Substitutions in a nanobody designed against calpastatin

The starting design is a 118-residue nanobody that sits on a mostly helical surface of calpastatin from Rhodobacterales. Every structure and binding effect described here is a computational prediction, not a measurement.

Target sequence: MAELSEFVAAQERCWPEVVSELTAGAKRTHWIWWVFPQLAVLGRSQRATHFGLSGLDEAAHYLAHPVLGPRLETAASLLLRHRGHDPEDMLGSVDALKVRSSMTLFEAVPGASECFAGVLDEMYGGSRCDTTRAHVRR

Starting nanobody: EVQLVESGGGLVQPGGSLTLSCAASGFTFSRATMAWYRQAPGKKRELVAGISTRDITLYMDSVKGRFTISRDNAKNSVYLQMNSLRAEDTAVYYCAANLFTPDNITYWGQGTLVTVSS

Modelled complex:
């Protein structure tokens, strides 16, 4: 699994595109793995597994990271500007599921921002990733 | 105007302790992720510790158990308690703040020198 510094490095190459595309409500380039990380167990490719998180402890460290934490909240907030739009139309079907899984993981971190649950409630009809919920419960 | 002012650096013997302080102004402190970085001569700046707006903390492996980051939102301040100091901890220590904006700019203090030497 990637070190947090690898997430930062990957994002340095693409962060302006991430902001632009989320602001426009249409993802056009490939950045989902290091911007909306999910549990590693959900990964179906080497990249998805490598940039996967091991559990709540690593998700908490991600949120405490001075660059990654604020970027994740910003990304989630930019998504929320498009409440009422179908996430699949914005992201494609595969990436929409990854964002749901990611937000399910991060909302479970004690002290996490309400924006993660907000994305799930406002854009996914309250639907959570069952696999993620099962892992964060034990 | 964002300002971060570090203090508390100095010369200390191995095994000693120092407390670094960072006073912040010009932004809503409670809405910022705060961090301490350090840079030794000839090396890249590296993250030492981070603390979220909700007191979730992160430490680099080399300082775990020896350093403690904390924040006081009432005083707009972040602290780094450094215990069991070693020669390899010698560096300029920088306070940093990240706000929740699309630009996600890191704001830096001017740094405070910590020298660990016999």
């Amino acid at each position: 699994m990637a070190e947090l510094s690898e997430f930062v490095a990957a994002q340095e190459r693409c962060w302006p595109e991430v902001v632009s595309e989320l602001t426009a409500g249409a993802k056009r380039t490939h950045w989902i793995w290091w911007v909306f990380p999910q549990l590693a167990v959900l990964g179906r490719s080497q990249r998805a597994t490598h940039f996967g998180l091991s559990g709540l402890d690593e998700a908490a460290h991600y949120l405490a990271h001075p660059v990654l934490g604020p970027r994740l909240e910003t990304a989630a907030s930019l998504l929320l500007r498009h409440r009422g739009h179908d996430p699949e139309d914005m992201l494609g079907s595969v990436d929409a599921l990854k964002v749901r899984s990611s937000m399910t993981l991060f909302e479970a971190v004690p002290g996490a921002s309400e924006c993660f649950a907000g994305v799930l409630d406002e854009m996914y009809g309250g639907s959570r990733c069952d696999t993620t919920r099962a892992h964060v419960r034990r | 105007e964002v300002q971060l002012v570090e203090s508390g650096g100095g010369l200390v013997q191995p095994g000693g302790s120092l407390t670094l302080s960072c006073a912040a102004s010009g932004f809503t402190f409670s809405r910022a992720t705060m961090a301490w970085y350090r840079q030794a001569p000839g090396k890249k700046r590296e993250l030492v510790a981070g603390i979220s707006t909700r007191d979730i903390t992160l430490y680099m492996d080399s300082v775990k158990g020896r350093f403690t980051i904390s924040r006081d939102n009432a005083k707009n301040s972040v602290y780094l308690q450094m215990n069991s100091l070693r020669a390899e901890d010698t560096a300029v220590y920088y306070c940093a703040a990240n706000l929740f904006t699309p630009d996600n700019i890191t704001y830096w203090g001017q740094g405070t020198l910590v020298t660990v030497s016999s």

Residues are numbered sequentially along each chain, not by an antibody scheme. The binder's T33, A35, Y37, L47 and N98 gather around target P66. From CDR2, R54 rests on target G111 and A112, while I56 and L58 cover the area around target A64. From CDR3, F100, P102 and N104 reach target W15, V19, P70, R71 and E73. Each variant is compared with its parent, the best design up to that point.

G50N puts an amide side chain on a CDR2 glycine that grazes target A64. The modelled interaction gets much weaker. No reliable bound arrangement emerges, which suggests there is too little room for asparagine.

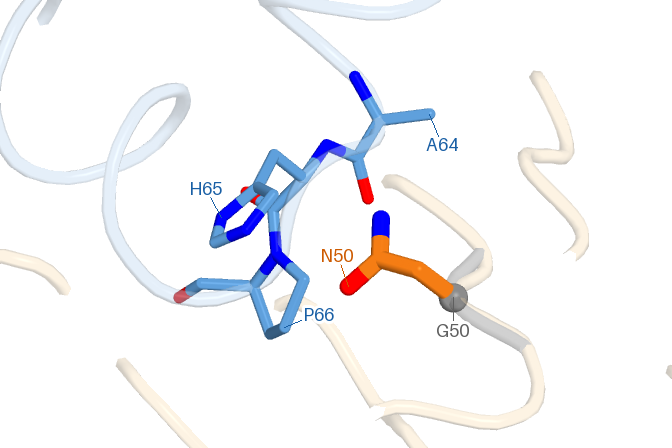
G50N, overlaid on the parent's pose, with the old residue in gray, the new one in orange and target A64, H65 and P66 in blue. Here and below, any dashes link polar atoms that lie close in one sampled model; the text counts only contacts that most of the models share.

A35V enlarges a CDR1 alanine that lies against target P66. The variant comes out far behind in the prediction. It cannot be placed on the target with confidence, perhaps because the branched valine crowds the proline ring.

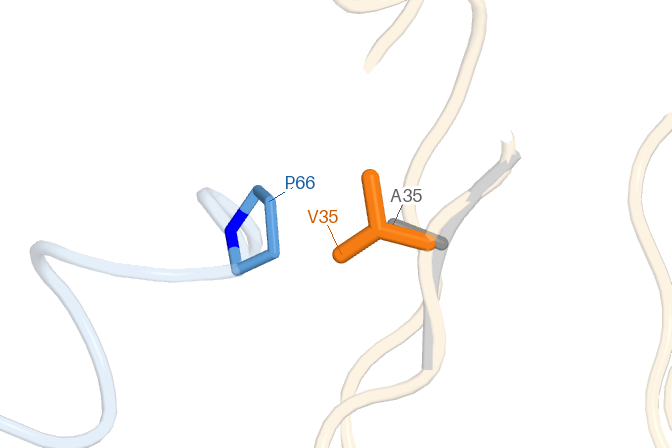
A35V, overlaid on the parent's pose, beside target P66.

T53S removes a methyl group from a CDR2 residue with no lasting target contact. This is expected to help, and the variant becomes the parent. Serine makes no steady contact either, so the contacts leave the gain unexplained.

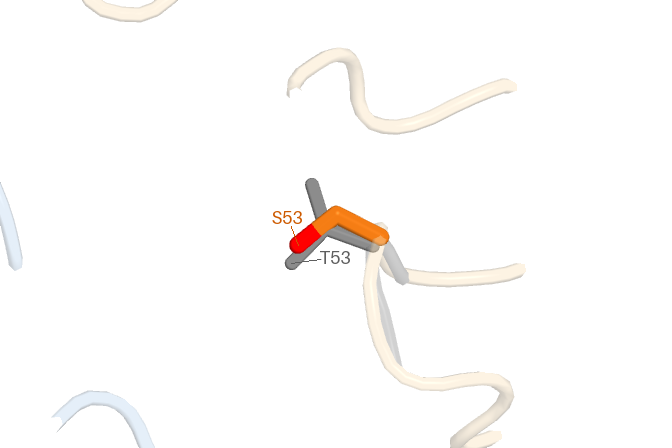
T53S, with no target residue close enough to draw.

N98L replaces a CDR3 asparagine that touches target P66 and P70 and hydrogen-bonds to the P66 backbone. It is expected to reduce affinity sharply. The complex has no dependable pose. Leucine cannot make that hydrogen bond, though its shape may also be at fault.

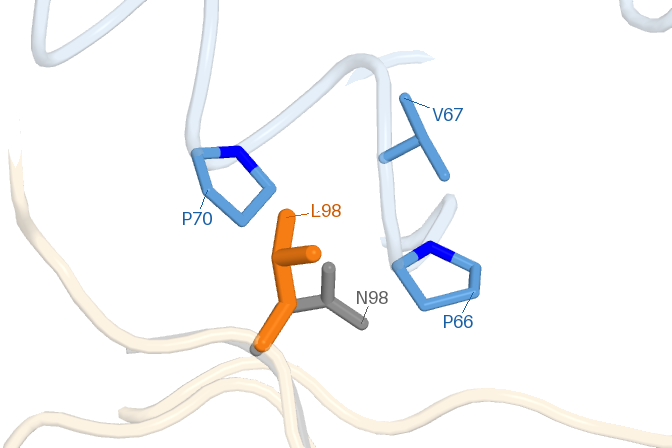
N98L with target P66, V67 and P70.

R54G strips the side chain from a CDR2 arginine that leans on target G111. The modelled interaction gets stronger, and R54G is carried forward with T53S. Glycine only brushes G111, so the benefit may come from a freer backbone or from shedding a long, charged side chain.

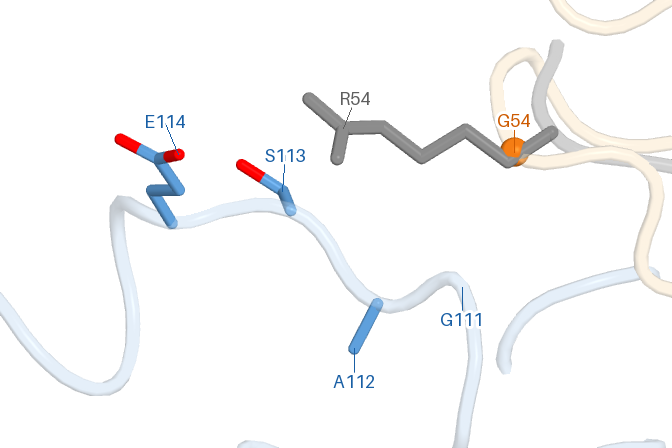
R54G near target G111, A112, S113 and E114.

P102N changes a CDR3 proline that contacts target V19 and T74 and hydrogen-bonds through its backbone to W15. The prediction is about level, and the parent stays. Asparagine merely skims those residues, along with target L78 and R81, but binder N104 gains a hydrogen bond to T74 that may offset the loss.

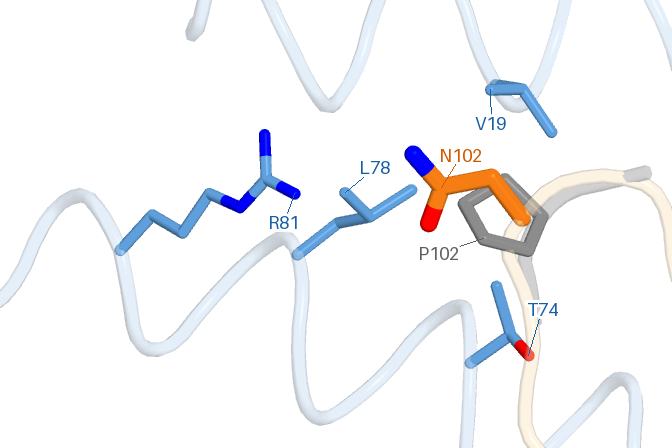
P102N with target V19, T74, L78 and R81.

N104R puts a positive charge on a CDR3 residue that rests against target R71. The variant is far inferior by the score. The arginine forms a salt bridge with target E12 and touches W15 and R71, but repulsion from the nearby R71 charge probably outweighs these contacts.

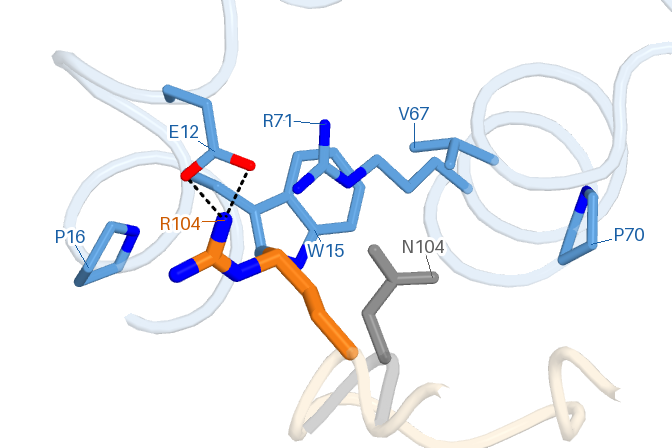
N104R among target residues including E12, W15 and R71.

S53G removes the CDR2 serine introduced earlier, which has no stable partner on the target. Predicted affinity hardly changes, so serine remains. Glycine also lacks a steady contact, and although binder F100 picks up target P70, this brings no evident benefit.

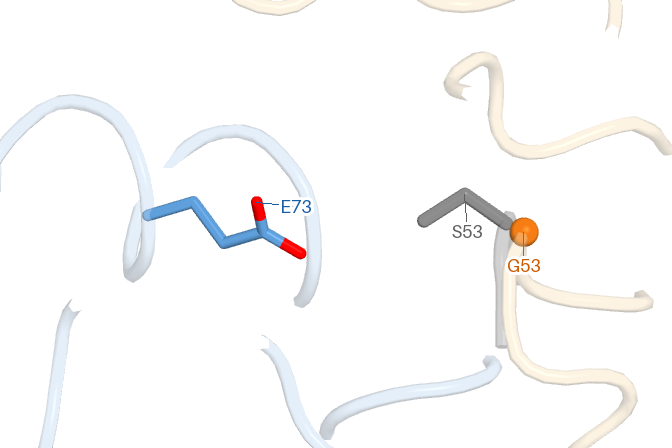
S53G with target E73.

S52V swaps a small polar CDR2 residue, at the fringe of target L63 and A64, for a branched nonpolar one. This is expected to hurt. Valine touches the pair just as lightly, while binder I56 gains target V109 and F100 gains P70. These contacts do not account for the decline.

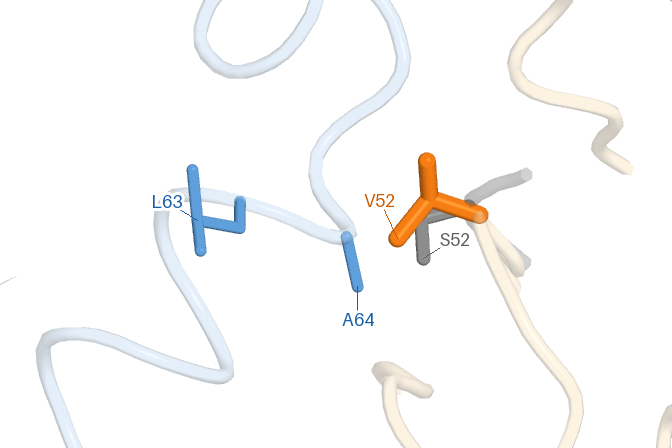
S52V beside target L63 and A64.

L99F places an aromatic ring at a CDR3 position in marginal contact with target P70. Variant and parent come out about even in the prediction, and leucine is kept. The ring likewise only grazes P70. Binder F100 gains P70 as P102 loses target T74, shifts that may cancel.

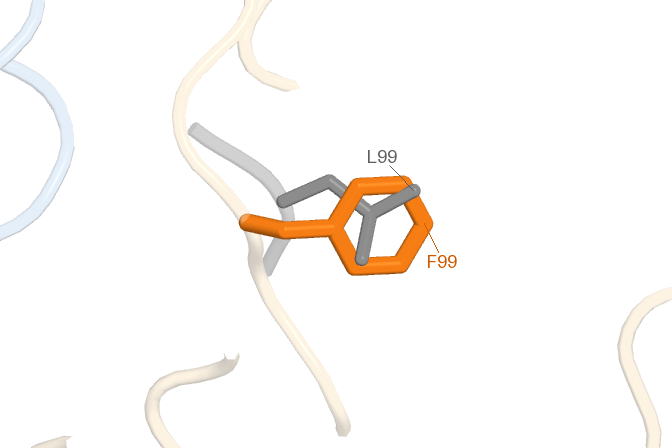
L99F, with no target residue within drawing range.

T33I makes a CDR1 threonine, seated against target P66 and P70, larger and nonpolar. The modelled interaction becomes far weaker. Isoleucine keeps both prolines and adds target A64, and binder L47 reaches H65, so the cost may lie in crowding or in the missing hydroxyl.

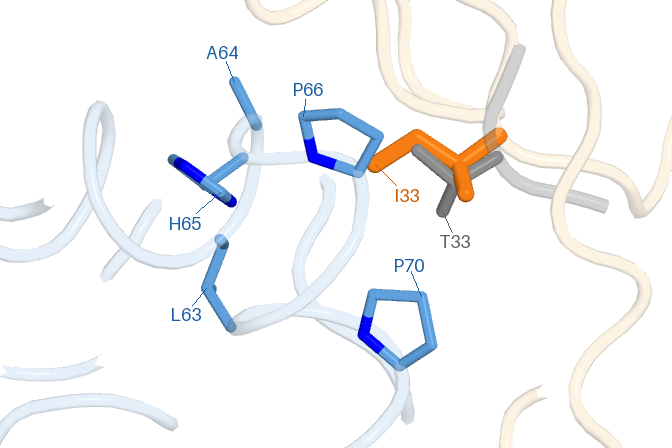
T33I with target L63, A64, H65, P66 and P70.

L58W enlarges a CDR2 leucine nestled among target L4, H61, A64 and H65. A large drop in affinity is expected. Tryptophan retains only H61 and A64, and while binder L47 gains H65, P102 loses target T74. The broad, rigid ring seems to fit this patch less well than leucine.

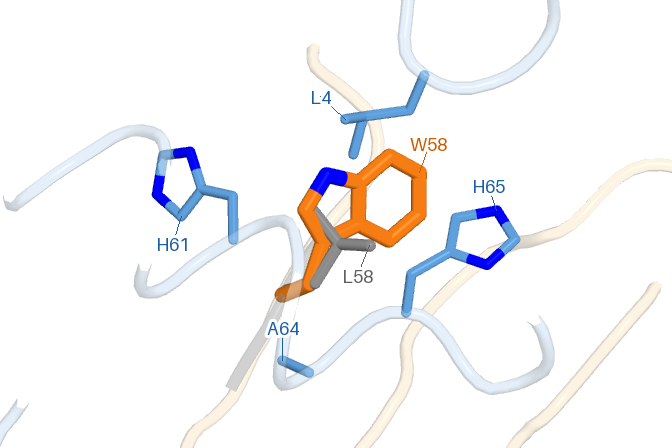
L58W with target L4, H61, A64 and H65.

I51L moves the branch point of a CDR2 residue that scarcely reaches target A64. The two designs are comparable by the score, and the parent stands. Leucine's contact is equally faint, suggesting that this side chain contributes little to the interface.

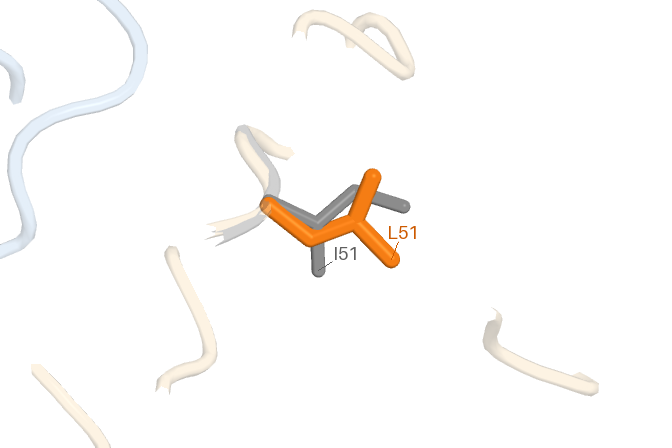
I51L, with no target residue near enough to show.

G50T tries threonine at the CDR2 glycine bordering target A64. The variant falls behind in the prediction. Threonine hydrogen-bonds to the A64 backbone and contacts A64 and P66, but binder A35 and Y37 lose P66, and T33 loses target P70. The added side chain appears to wedge its neighbours away from the target.

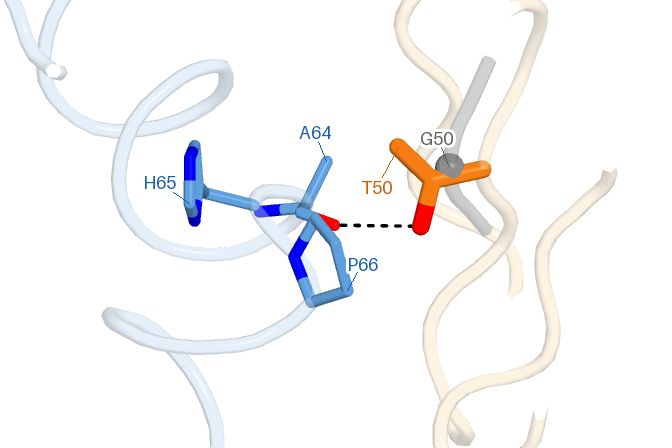
G50T with target A64, H65 and P66.

I56Y replaces a CDR2 isoleucine that spans target A60, L63, A64 and G111. It is expected to hurt considerably. Tyrosine keeps A60 but shifts to target V109 and P110, hydrogen-bonding to the P110 backbone. Binder L47 and F100 gain contacts, whereas L58 loses A64 and P102 loses target V19. Giving up the close fit around A64 probably costs more than the new contacts return.

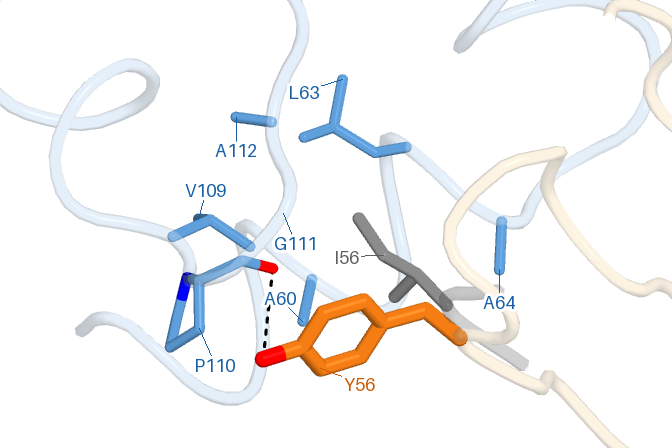
I56Y among target residues including A60, A64, V109 and P110.

F100P puts proline in place of a CDR3 phenylalanine lying along target E73, T74 and S77. This is expected to enhance affinity, and it joins T53S and R54G in the parent. Proline sits against target P70 and E73, and its backbone hydrogen-bonds to T74. The bonds from binder N98 to target P66 and from binder P102 to target W15 disappear, but a stiffer, better-seated loop may more than compensate.

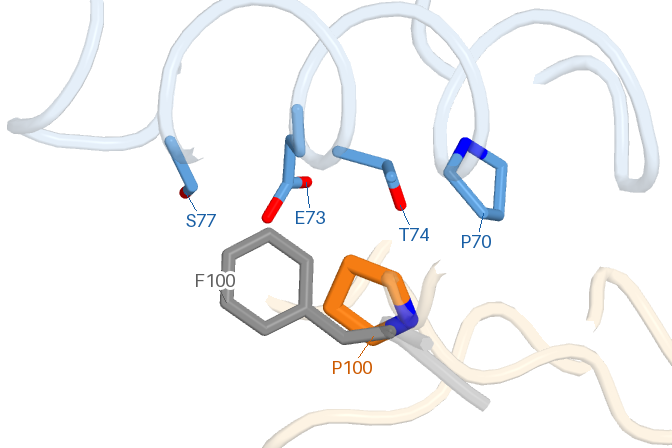
F100P with target P70, E73, T74 and S77.

T33D brings a negative charge to the CDR1 position touching target P66 and P70. The variant is greatly inferior by the score. No convincing pose is found, plausibly because burying a carboxylate against nonpolar proline rings is costly. Together with T33I, this suggests that both size and polarity matter here.

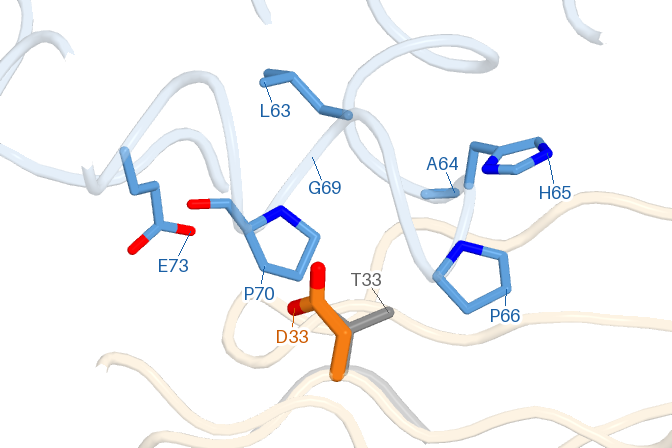
T33D, overlaid on the parent's pose, near target residues including P66, P70 and E73.

G50I adds a bulky nonpolar side chain to the CDR2 glycine next to target A64. The modelled interaction weakens greatly. Isoleucine takes up contact with target P66 as binder A35 and Y37 lose it, and T33 loses target P70. The hydrogen bonds of binder N98 and P102 return, but apparently cannot make up for the same displacement seen with threonine.

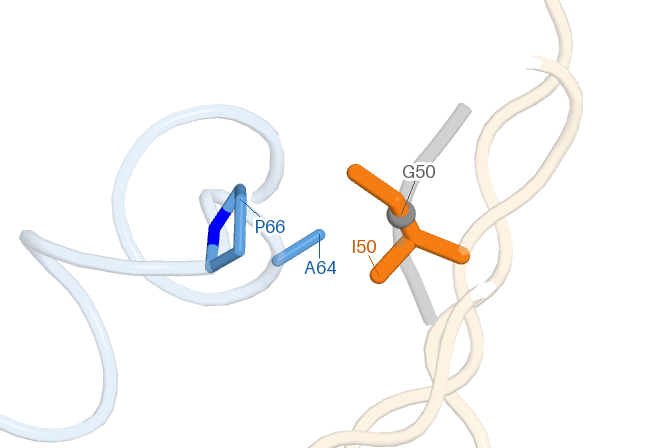
G50I with target A64 and P66.

The best design overall carries T53S, R54G and F100P. It comes out far ahead of the start in the prediction, and its interface is modelled with confidence.

Final nanobody: EVQLVESGGGLVQPGGSLTLSCAASGFTFSRATMAWYRQAPGKKRELVAGISSGDITLYMDSVKGRFTISRDNAKNSVYLQMNSLRAEDTAVYYCAANLPTPDNITYWGQGTLVTVSS

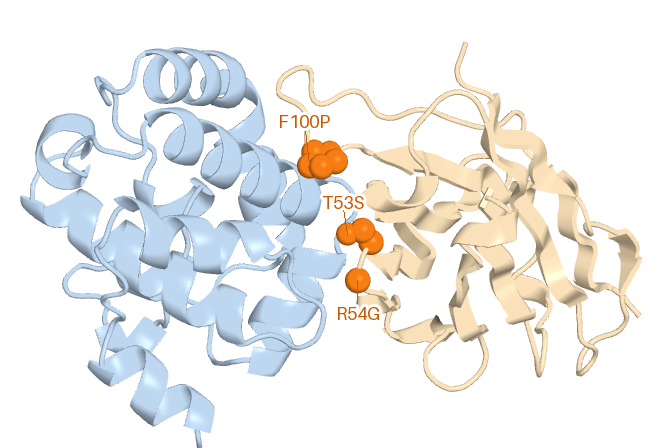
The final complex, with the target in pale blue, the binder in pale orange and the side chains that differ from the start as orange spheres.

The predictions favor a binder that fits closely around target P66 and P70, using T33, A35, Y37, L47 and N98. Small residues seem to preserve that fit: glycine at 50 outranks asparagine, threonine and isoleucine, and alanine at 35 outranks valine. Binder positions 33 and 98 do best with compact, neutral, polar side chains. Around target A64, the aliphatic I56 and L58 are preferred to the large aromatics tried there.

In CDR3, the predictions favor proline at 100, with the backbones of P100 and T101 hydrogen-bonded to target T74, and a neutral N104, which lies against target W15 and hydrogen-bonds to R71. At the edge of the interface, they prefer serine to valine at binder position 52, serine or glycine at 53, and glycine to arginine at 54, while 51, 99 and 102 tolerate the substitutions tried. The things to avoid are added bulk or charge beside target P66, positive charge near target R71, and new hydrogen bonds that come at the expense of existing packing.